The target is translation initiation factor IF-1 from Myxococcota.

Target sequence: MARRSPRGRKKKFERNFEQEDKRDDHIKLNGVVSQVYAGGQFEVTTESGAAVRAQLCGRMRKFRIRVILGDRVTVALSPYDLTHGMIVFRDK

Starting minibinder: MSPIEKLERIKEKIAEYIGAKYKVKSQLQKSGKKNTYFFILFLKDKKGKNYIIVFRVDEETGEIELINALNADKELIDFIKELINQ

Modelled complex:
């Protein structure tokens, strides 16, 4: 028994807050799933017509949200990488 | 003139430069940094090519920085940089 329990972990509310703050640095775009690829990858065509590659975020996988061709979704993108993102919401 | 007002004029000039008059949209989204915003420009040219152009705006200093320009060629990027520096 080499390690103590994680009782000294940072408060959970701080980690949750920091995760939400980090997502505030992402750009949110609305679009429609235009392609479905192997490995849980999607192409989302944004409202402007630009296509971005995305995968489901962890929360959608946790809640078992399915995304199929033609679904309206919201994609979170880093402003520094507009070609890859995370689907964070399915409309409907 | 605020940096956001300057960006709205830059949007008009970019739209004119690429001929995207009827498919121009912009969004303002707060960054995680204090007093900092992303100004996001969505354009479609006459050939159907789609652009997403992202600026970072520091309201405190008035600085405007081009962060990224999806699908923009070097000519367009250089044009945008010139507009920022005017």
């Amino acid at each position: 028994m080499a390690r103590r329990s994680p009782r000294g972990r940072k408060k959970k509310f701080e980690r949750n807050f920091e995760q939400e703050d980090k997502r505030d640095d992402h750009i949110k775009l609305n679009g429609v799933v235009s392609q479905v690829y192997a490995g849980g990858q999607f192409e989302v065509t944004t409202e402007s017509g630009a296509a971005v590659r995305a995968q489901l975020c962890g929360r959608m996988r946790k809640f078992r949200i399915r995304v199929i061709l033609g679904d309206r979704v919201t994609v979170a993108l880093s402003p520094y990488d507009l070609t890859h993102g995370m689907i964070v919401f399915r409309d409907k | 003139m605020s940096p956001i007002e300057k960006l709205e004029r830059i949007k008009e000039k970019i739209a004119e430069y690429i001929g995207a008059k009827y498919k121009v949209k912009s969004q303002l989204q707060k960054s995680g940094k204090k007093n900092t915003y992303f100004f996001i420009l969505f354009l479609k040219d006459k050939k159907g090519k789609n652009y997403i152009i992202v600026f970072r705006v520091d309201e405190e200093t008035g600085e405007i920085e081009l962060i990224n320009a999806l699908n923009a060629d070097k000519e367009l990027i250089d044009f945008i940089k010139e507009l920022i520096n005017q």

All structures and outcomes here are predicted rather than measured, and real binding may differ.

What does I52L/I67F do to the starting binder, where Ile52 rests on target Ala50 and Leu82, and Ile67 on target Pro79 and Tyr80?

Result: The variant scores below the start, which remains the incumbent. Phe67 keeps the same partners, but Leu52 loses target Ala50. Leucine may fit less well there, though either edit could be responsible.

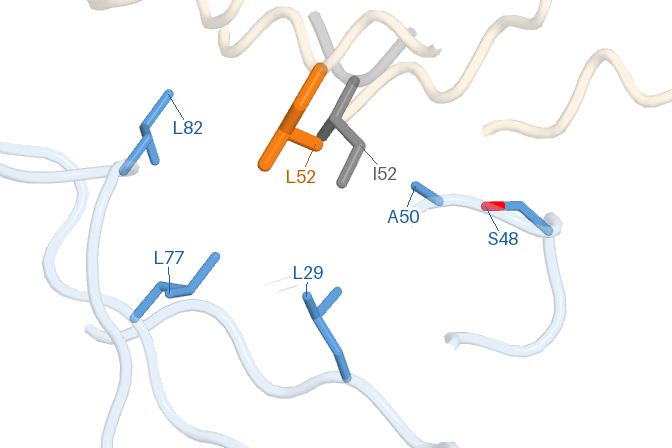
I52L beside target Ala50 and Leu82, with the old side chain gray, the new one orange and target residues blue. Dashes in these pictures mark polar contacts in a single prediction; the discussion ignores those that don't recur across predictions.

Binder Val54, on strand 3, touches target Leu82. How does V54A fare?

Result: It comes out behind in the prediction. Ala54 loses target Leu82 and only grazes Ile27, suggesting that valine's extra carbons fill useful hydrophobic space.

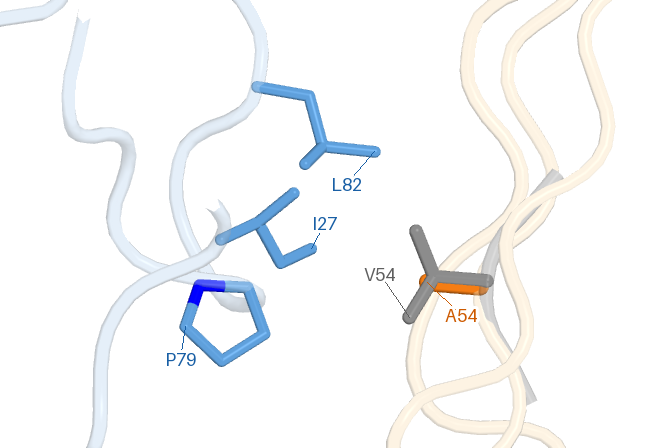
V54A with target Ile27, Pro79 and Leu82.

Binder Gln29 touches target Ile27 and hydrogen-bonds to the Lys28 backbone. Phe42 covers target Leu29 and Ser48, Lys44 grazes that serine, and Leu70 meets target Leu82. What follows from Q29E/F42A/K44Q/L70Q?

Result: The variant scores below the incumbent. Glu29 lacks glutamine's donor group and loses the hydrogen bond, while Ala42 no longer reaches target Leu29. Both losses plausibly matter, despite a new salt bridge from binder Lys25 to target Glu47.

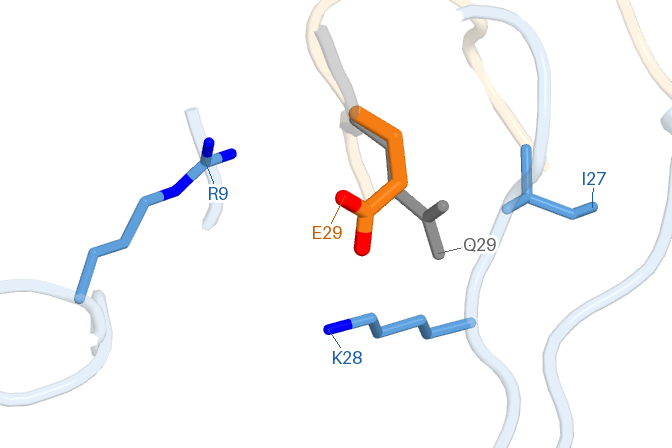
Q29E near target Ile27 and Lys28, with the old binder laid onto the new pose.

In a binder loop, the Gly32 backbone hydrogen-bonds to target Asp25. What does G32S change?

Result: The prediction is about level, so glycine stays. Ser32 adds a side-chain hydrogen bond to the same aspartate, perhaps worth little because water competes for it.

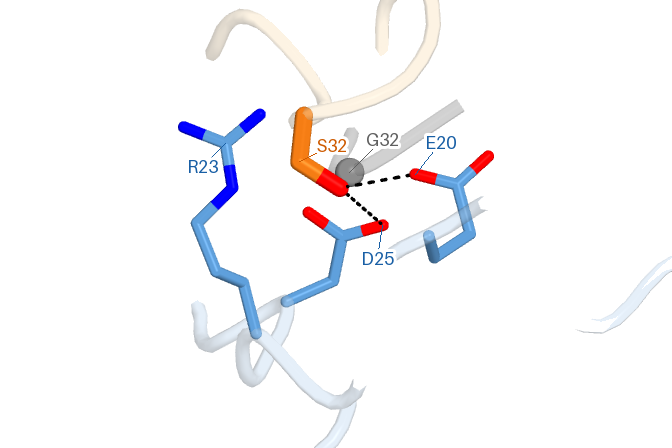
G32S with target Glu20, Arg23 and Asp25.

How does I67L fare on binder strand 4, where isoleucine lies against target Pro79 and Tyr80?

Result: It comes out ahead and becomes the incumbent. Leu67 has the same partners, so the contacts alone do not explain the gain. Its different branching may suit the two rings better.

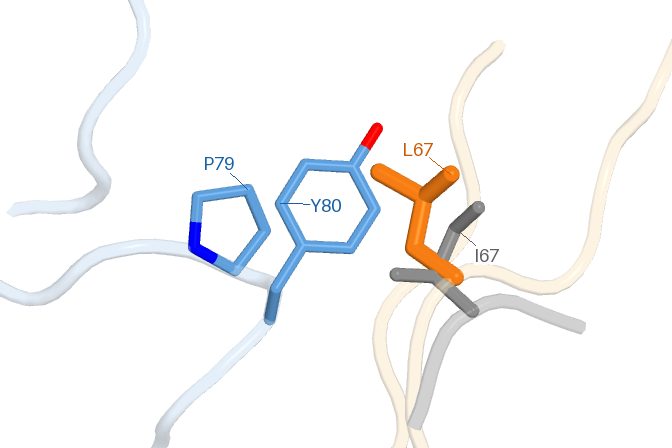
I67L against target Pro79 and Tyr80.

Binder Gly32 now bonds to the backbone of target Asp24. Phe38 touches target Asp25, Ile27 and Pro79, and Phe42 covers target Leu29 and Ser48. Asn50 lies on target Gly49 and Ala50, hydrogen-bonding to the glycine. What about G32F/F38D/F42M/N50D?

Result: This set scores below the incumbent. Asp38 only brushes target Ile27, Met42 loses target Ser48, and the hydrogen bonds from binder positions 32 and 50 disappear. Aspartate probably suits the partly hydrophobic, partly acidic patch opposite position 38 poorly, though its effect is not isolated.

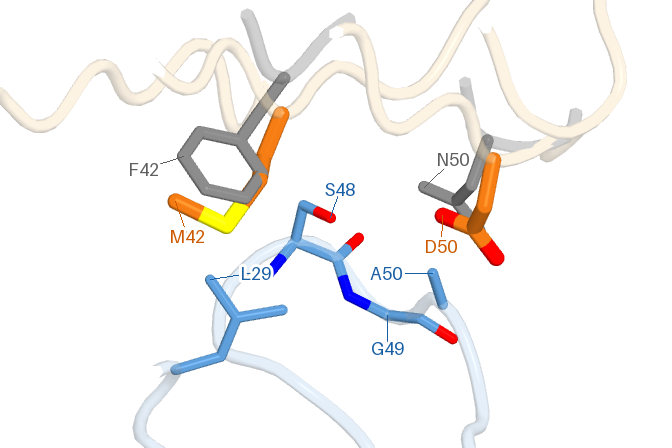
N50D/F42M with target Leu29, Ser48, Gly49 and Ala50.

G32Y/L67W replaces the glycine bonded to target Asp24 and the leucine on target Pro79 and Tyr80. How do these aromatic residues compare?

Result: The variant falls far behind in the prediction. Tyr32 meets target Asp25 and Trp67 keeps leucine's partners, but the binder shifts, and its Phe38 and Phe42 lose target Ile27 and Ser48, respectively. The added bulk may force this movement.

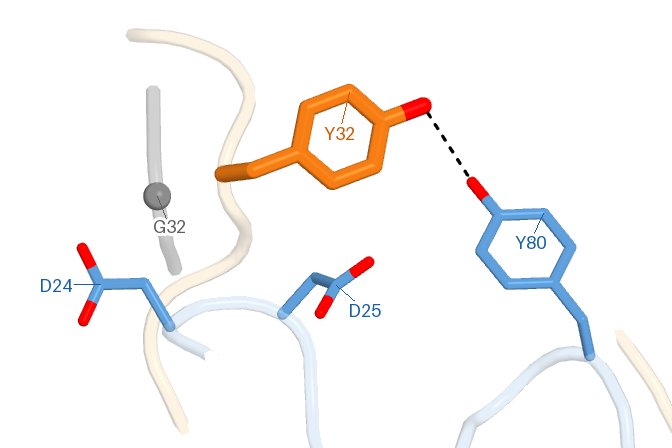
G32Y with target Asp24, Asp25 and Tyr80.

Binder Lys44 grazes target Ser48, while Asn68 touches target Leu82 and hydrogen-bonds to the backbones of Pro79 and Tyr80. What does K44T/N68S do?

Result: It scores above the incumbent, and both edits are carried forward. Ser68 keeps the bond to target Pro79 and rests against Tyr80 and Leu82, while binder Val54 now reaches that proline too. The smaller serine may allow closer seating, although Thr44, still marginal at the interface, could contribute.

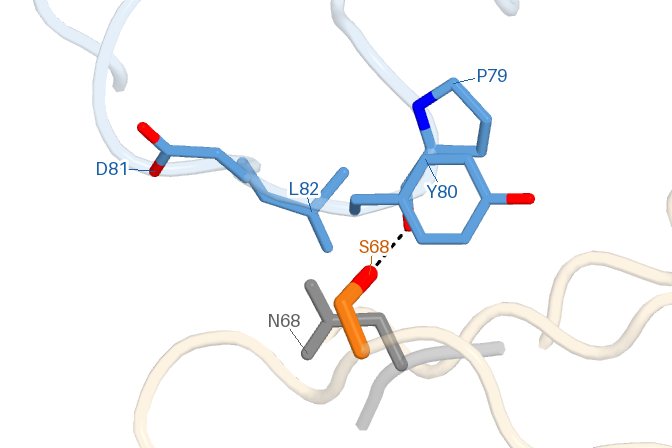
N68S with target Pro79, Tyr80, Asp81 and Leu82.

Binder Val54 and Ser68 now both contact target Pro79 and Leu82. What happens with V54M/S68M?

Result: The variant scores far below the incumbent. The binder cannot be placed reliably, so there are no new contacts to interpret. Two long side chains may overfill this region.

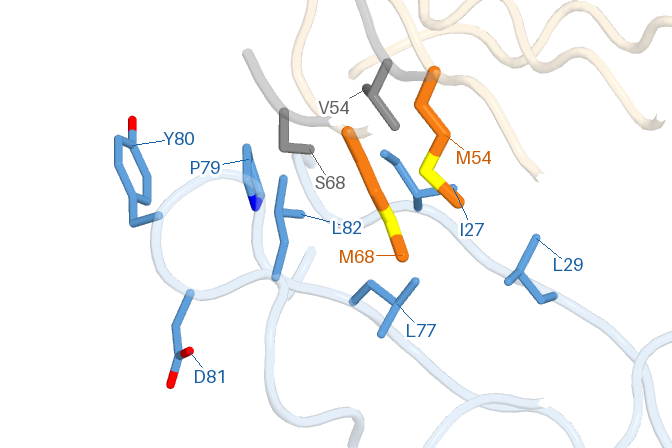
V54M/S68M with target Ile27, Pro79, Tyr80 and Leu82.

Binder Gln29 and Ile40 touch target Ile27, Gln29 and Asn50 bond to the target backbone, and Leu67 covers target Pro79 and Tyr80. Where does Q29L/I40V/N50A/L67Y land?

Result: It comes out far behind. Leu29 and Ala50 still touch the target but cannot make those hydrogen bonds. The pose also moves, and binder Phe38 loses target Asp25 and Ile27. Lost anchoring and altered side-chain sizes probably share the blame.

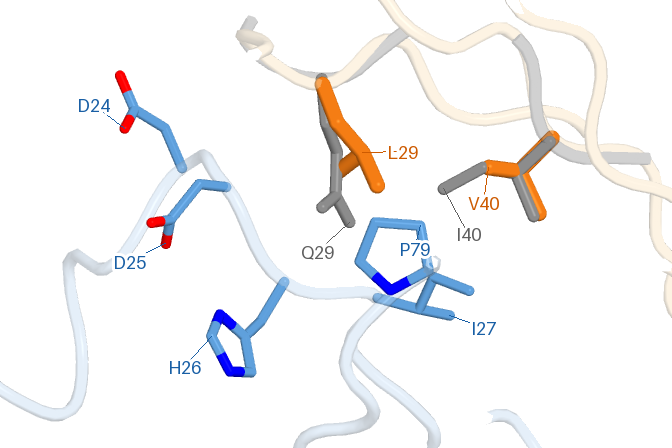
Q29L/I40V near target Asp25, His26 and Ile27, with the old binder laid onto the new pose.

Binder Tyr17, on helix 1, has no lasting target contact, and Ser31 grazes target Asp25. Phe38 spans target Asp25, Ile27 and Pro79, and Asn50 bonds to target Gly49. How does Y17R/S31T/F38Y/N50V compare?

Result: It roughly ties with the incumbent and is not kept. Tyr38 adds a hydrogen bond to the target Asp25 backbone, while Val50 trades its predecessor's bond for contact with target Ser48. Gains and losses may cancel.

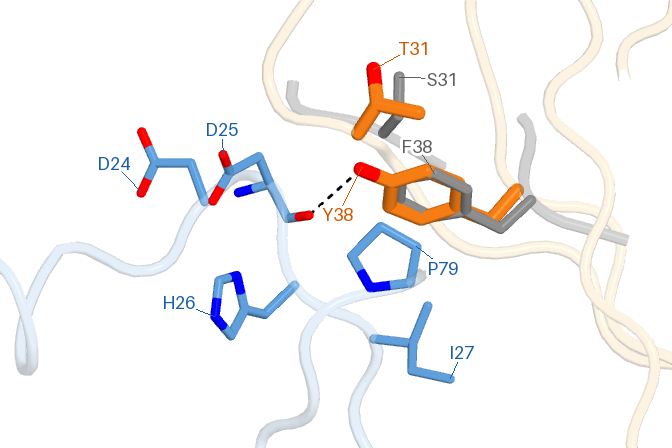
F38Y/S31T with target Asp24, Asp25, Ile27 and Pro79.

What comes of S31A/V54Q, given that Ser31 only brushes target Asp25 and Val54 sits against target Pro79 and Leu82?

Result: The prediction puts it far behind, with no dependable pose. Placing a longer, polar glutamine in a hydrophobic spot is the likelier cause, consistent with the other replacements of binder Val54, but S31A is not tested alone.

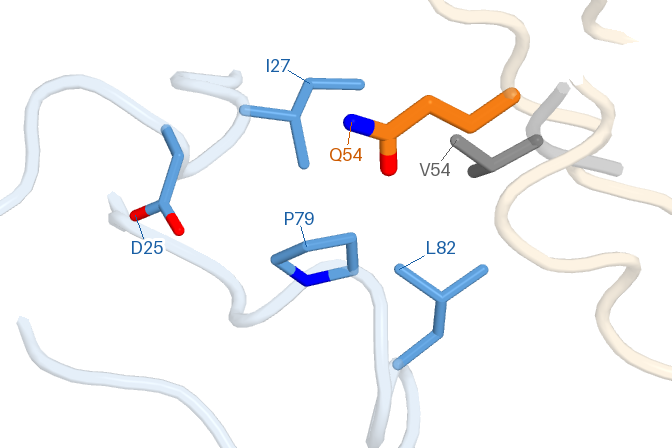
V54Q with target Asp25, Ile27, Pro79 and Leu82.

Binder Ile40, on strand 2, meets target Ile27, and Leu67 meets target Pro79 and Tyr80. What is the effect of I40F/L67D?

Result: This variant scores far below the incumbent, and its placement is uncertain. Phenylalanine may crowd target Ile27, aspartate may pay to shed water against the two rings, or both.

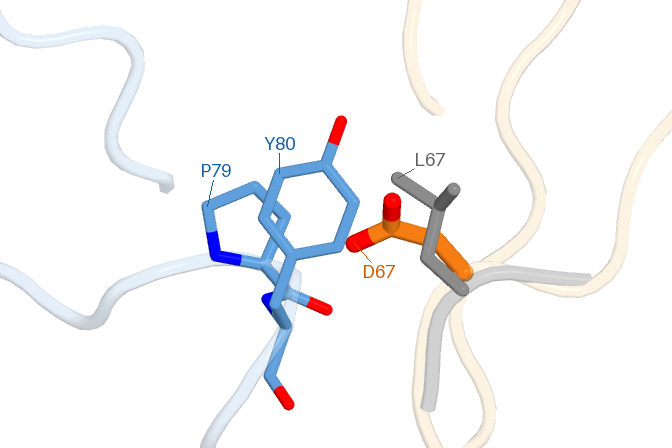
L67D by target Pro79 and Tyr80, with the variant laid onto the earlier design's pose.

Binder Ser31 grazes target Asp25, and Phe38 covers target Asp25, Ile27 and Pro79. Binder Leu66, on strand 4, and Ile84, on helix 2, make no consistent target contact. How does S31T/F38H/L66F/I84V fare?

Result: It comes out ahead in the prediction and becomes the incumbent. His38 keeps phenylalanine's partners, Thr31 brushes target Asp24, and the other two positions still lack steady contacts. A polar ring may suit the neighboring aspartate, but the contacts do not reveal which edit helps.

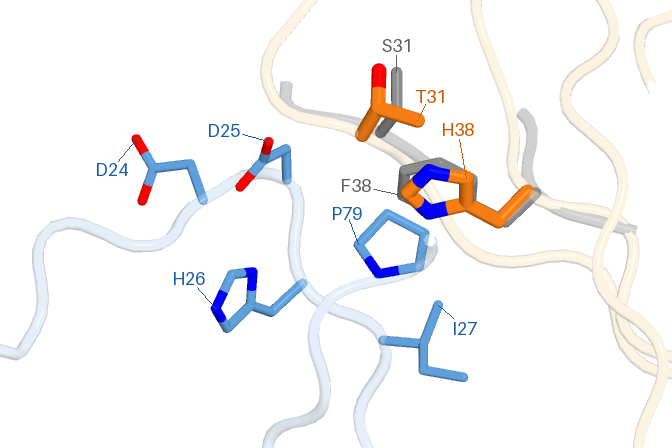
F38H/S31T with target Asp24, Asp25, Ile27 and Pro79.

Binder Ile40 touches target Ile27, and Ile52 target Ala50 and Leu82. Leu67 covers target Pro79 and Tyr80, and Leu70 target Leu82 and Thr83. What does I40V/I52T/L67V/L70M do?

Result: It scores far below the incumbent. Most partners remain, but Thr52 loses target Ala50 and binder Ser68 loses target Tyr80. Shrinking three side chains together probably loosens the hydrophobic packing.

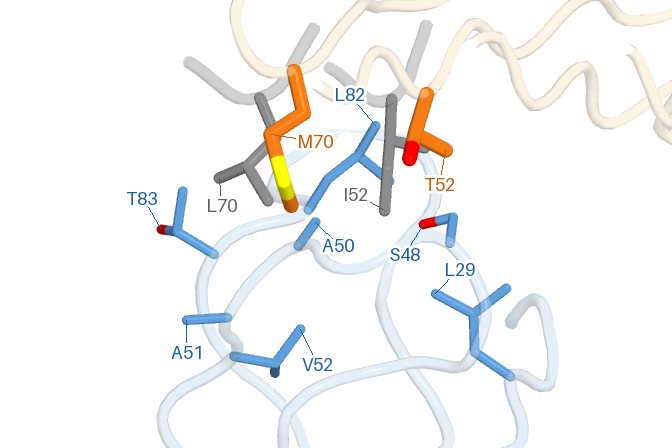
L70M/I52T with target Ala50, Leu82 and Thr83.

Binder Gly32 now grazes target Asp24 and Asp25, while Ser68 bonds to the target Pro79 backbone and touches Tyr80. What about G32Y/S68M?

Result: The pair comes out far behind. Tyr32 lies on target Asp25, and Met68 exchanges serine's contacts, including the hydrogen bond, for target Leu82. Each edit also appears in another variant that scores far below its incumbent, so bulk at either position could be responsible.

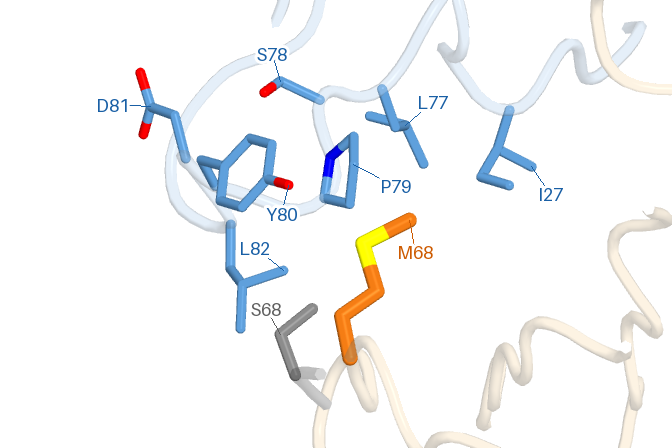
S68M with target Pro79, Tyr80 and Leu82.

The best design overall carries S31T/F38H/K44T/L66F/I67L/N68S/I84V. It scores far above the start, with a confidently predicted interface.

Final sequence: MSPIEKLERIKEKIAEYIGAKYKVKSQLQKTGKKNTYHFILFLTDKKGKNYIIVFRVDEETGEIEFLSALNADKELIDFIKELVNQ

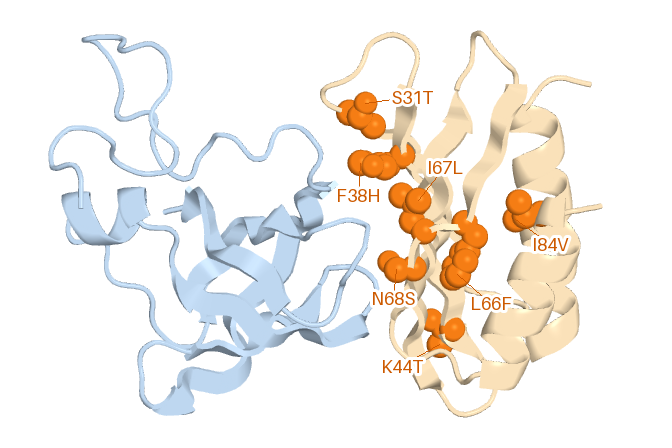
The final complex, with the target pale blue, the binder pale orange and side chains that differ from the start as orange spheres.

The predictions favor a binder sheet whose closely fitted hydrophobic side chains cover target Ile27, Leu29, Ala50, Pro79, Tyr80 and Leu82. The clearest preferences, each isolated by a single edit, are valine over alanine at binder position 54 and leucine over isoleucine at 67. Combined edits suggest keeping binder Ile40, Phe42, Ile52 and Leu70, along with a ring such as histidine at 38.

Around this patch, the favored binder hydrogen-bonds to the target backbone through Gln29, Asn50 and a small Ser68, though the bond from position 50 appears replaceable. Binder Arg56 bonds to target Tyr80 but is never varied. On the evidence of combined edits, the things to avoid are aromatic bulk at binder positions 32, 40 and 67, long side chains at 54 and 68, aspartate at 38 or 67, and trimming several hydrophobic residues at once.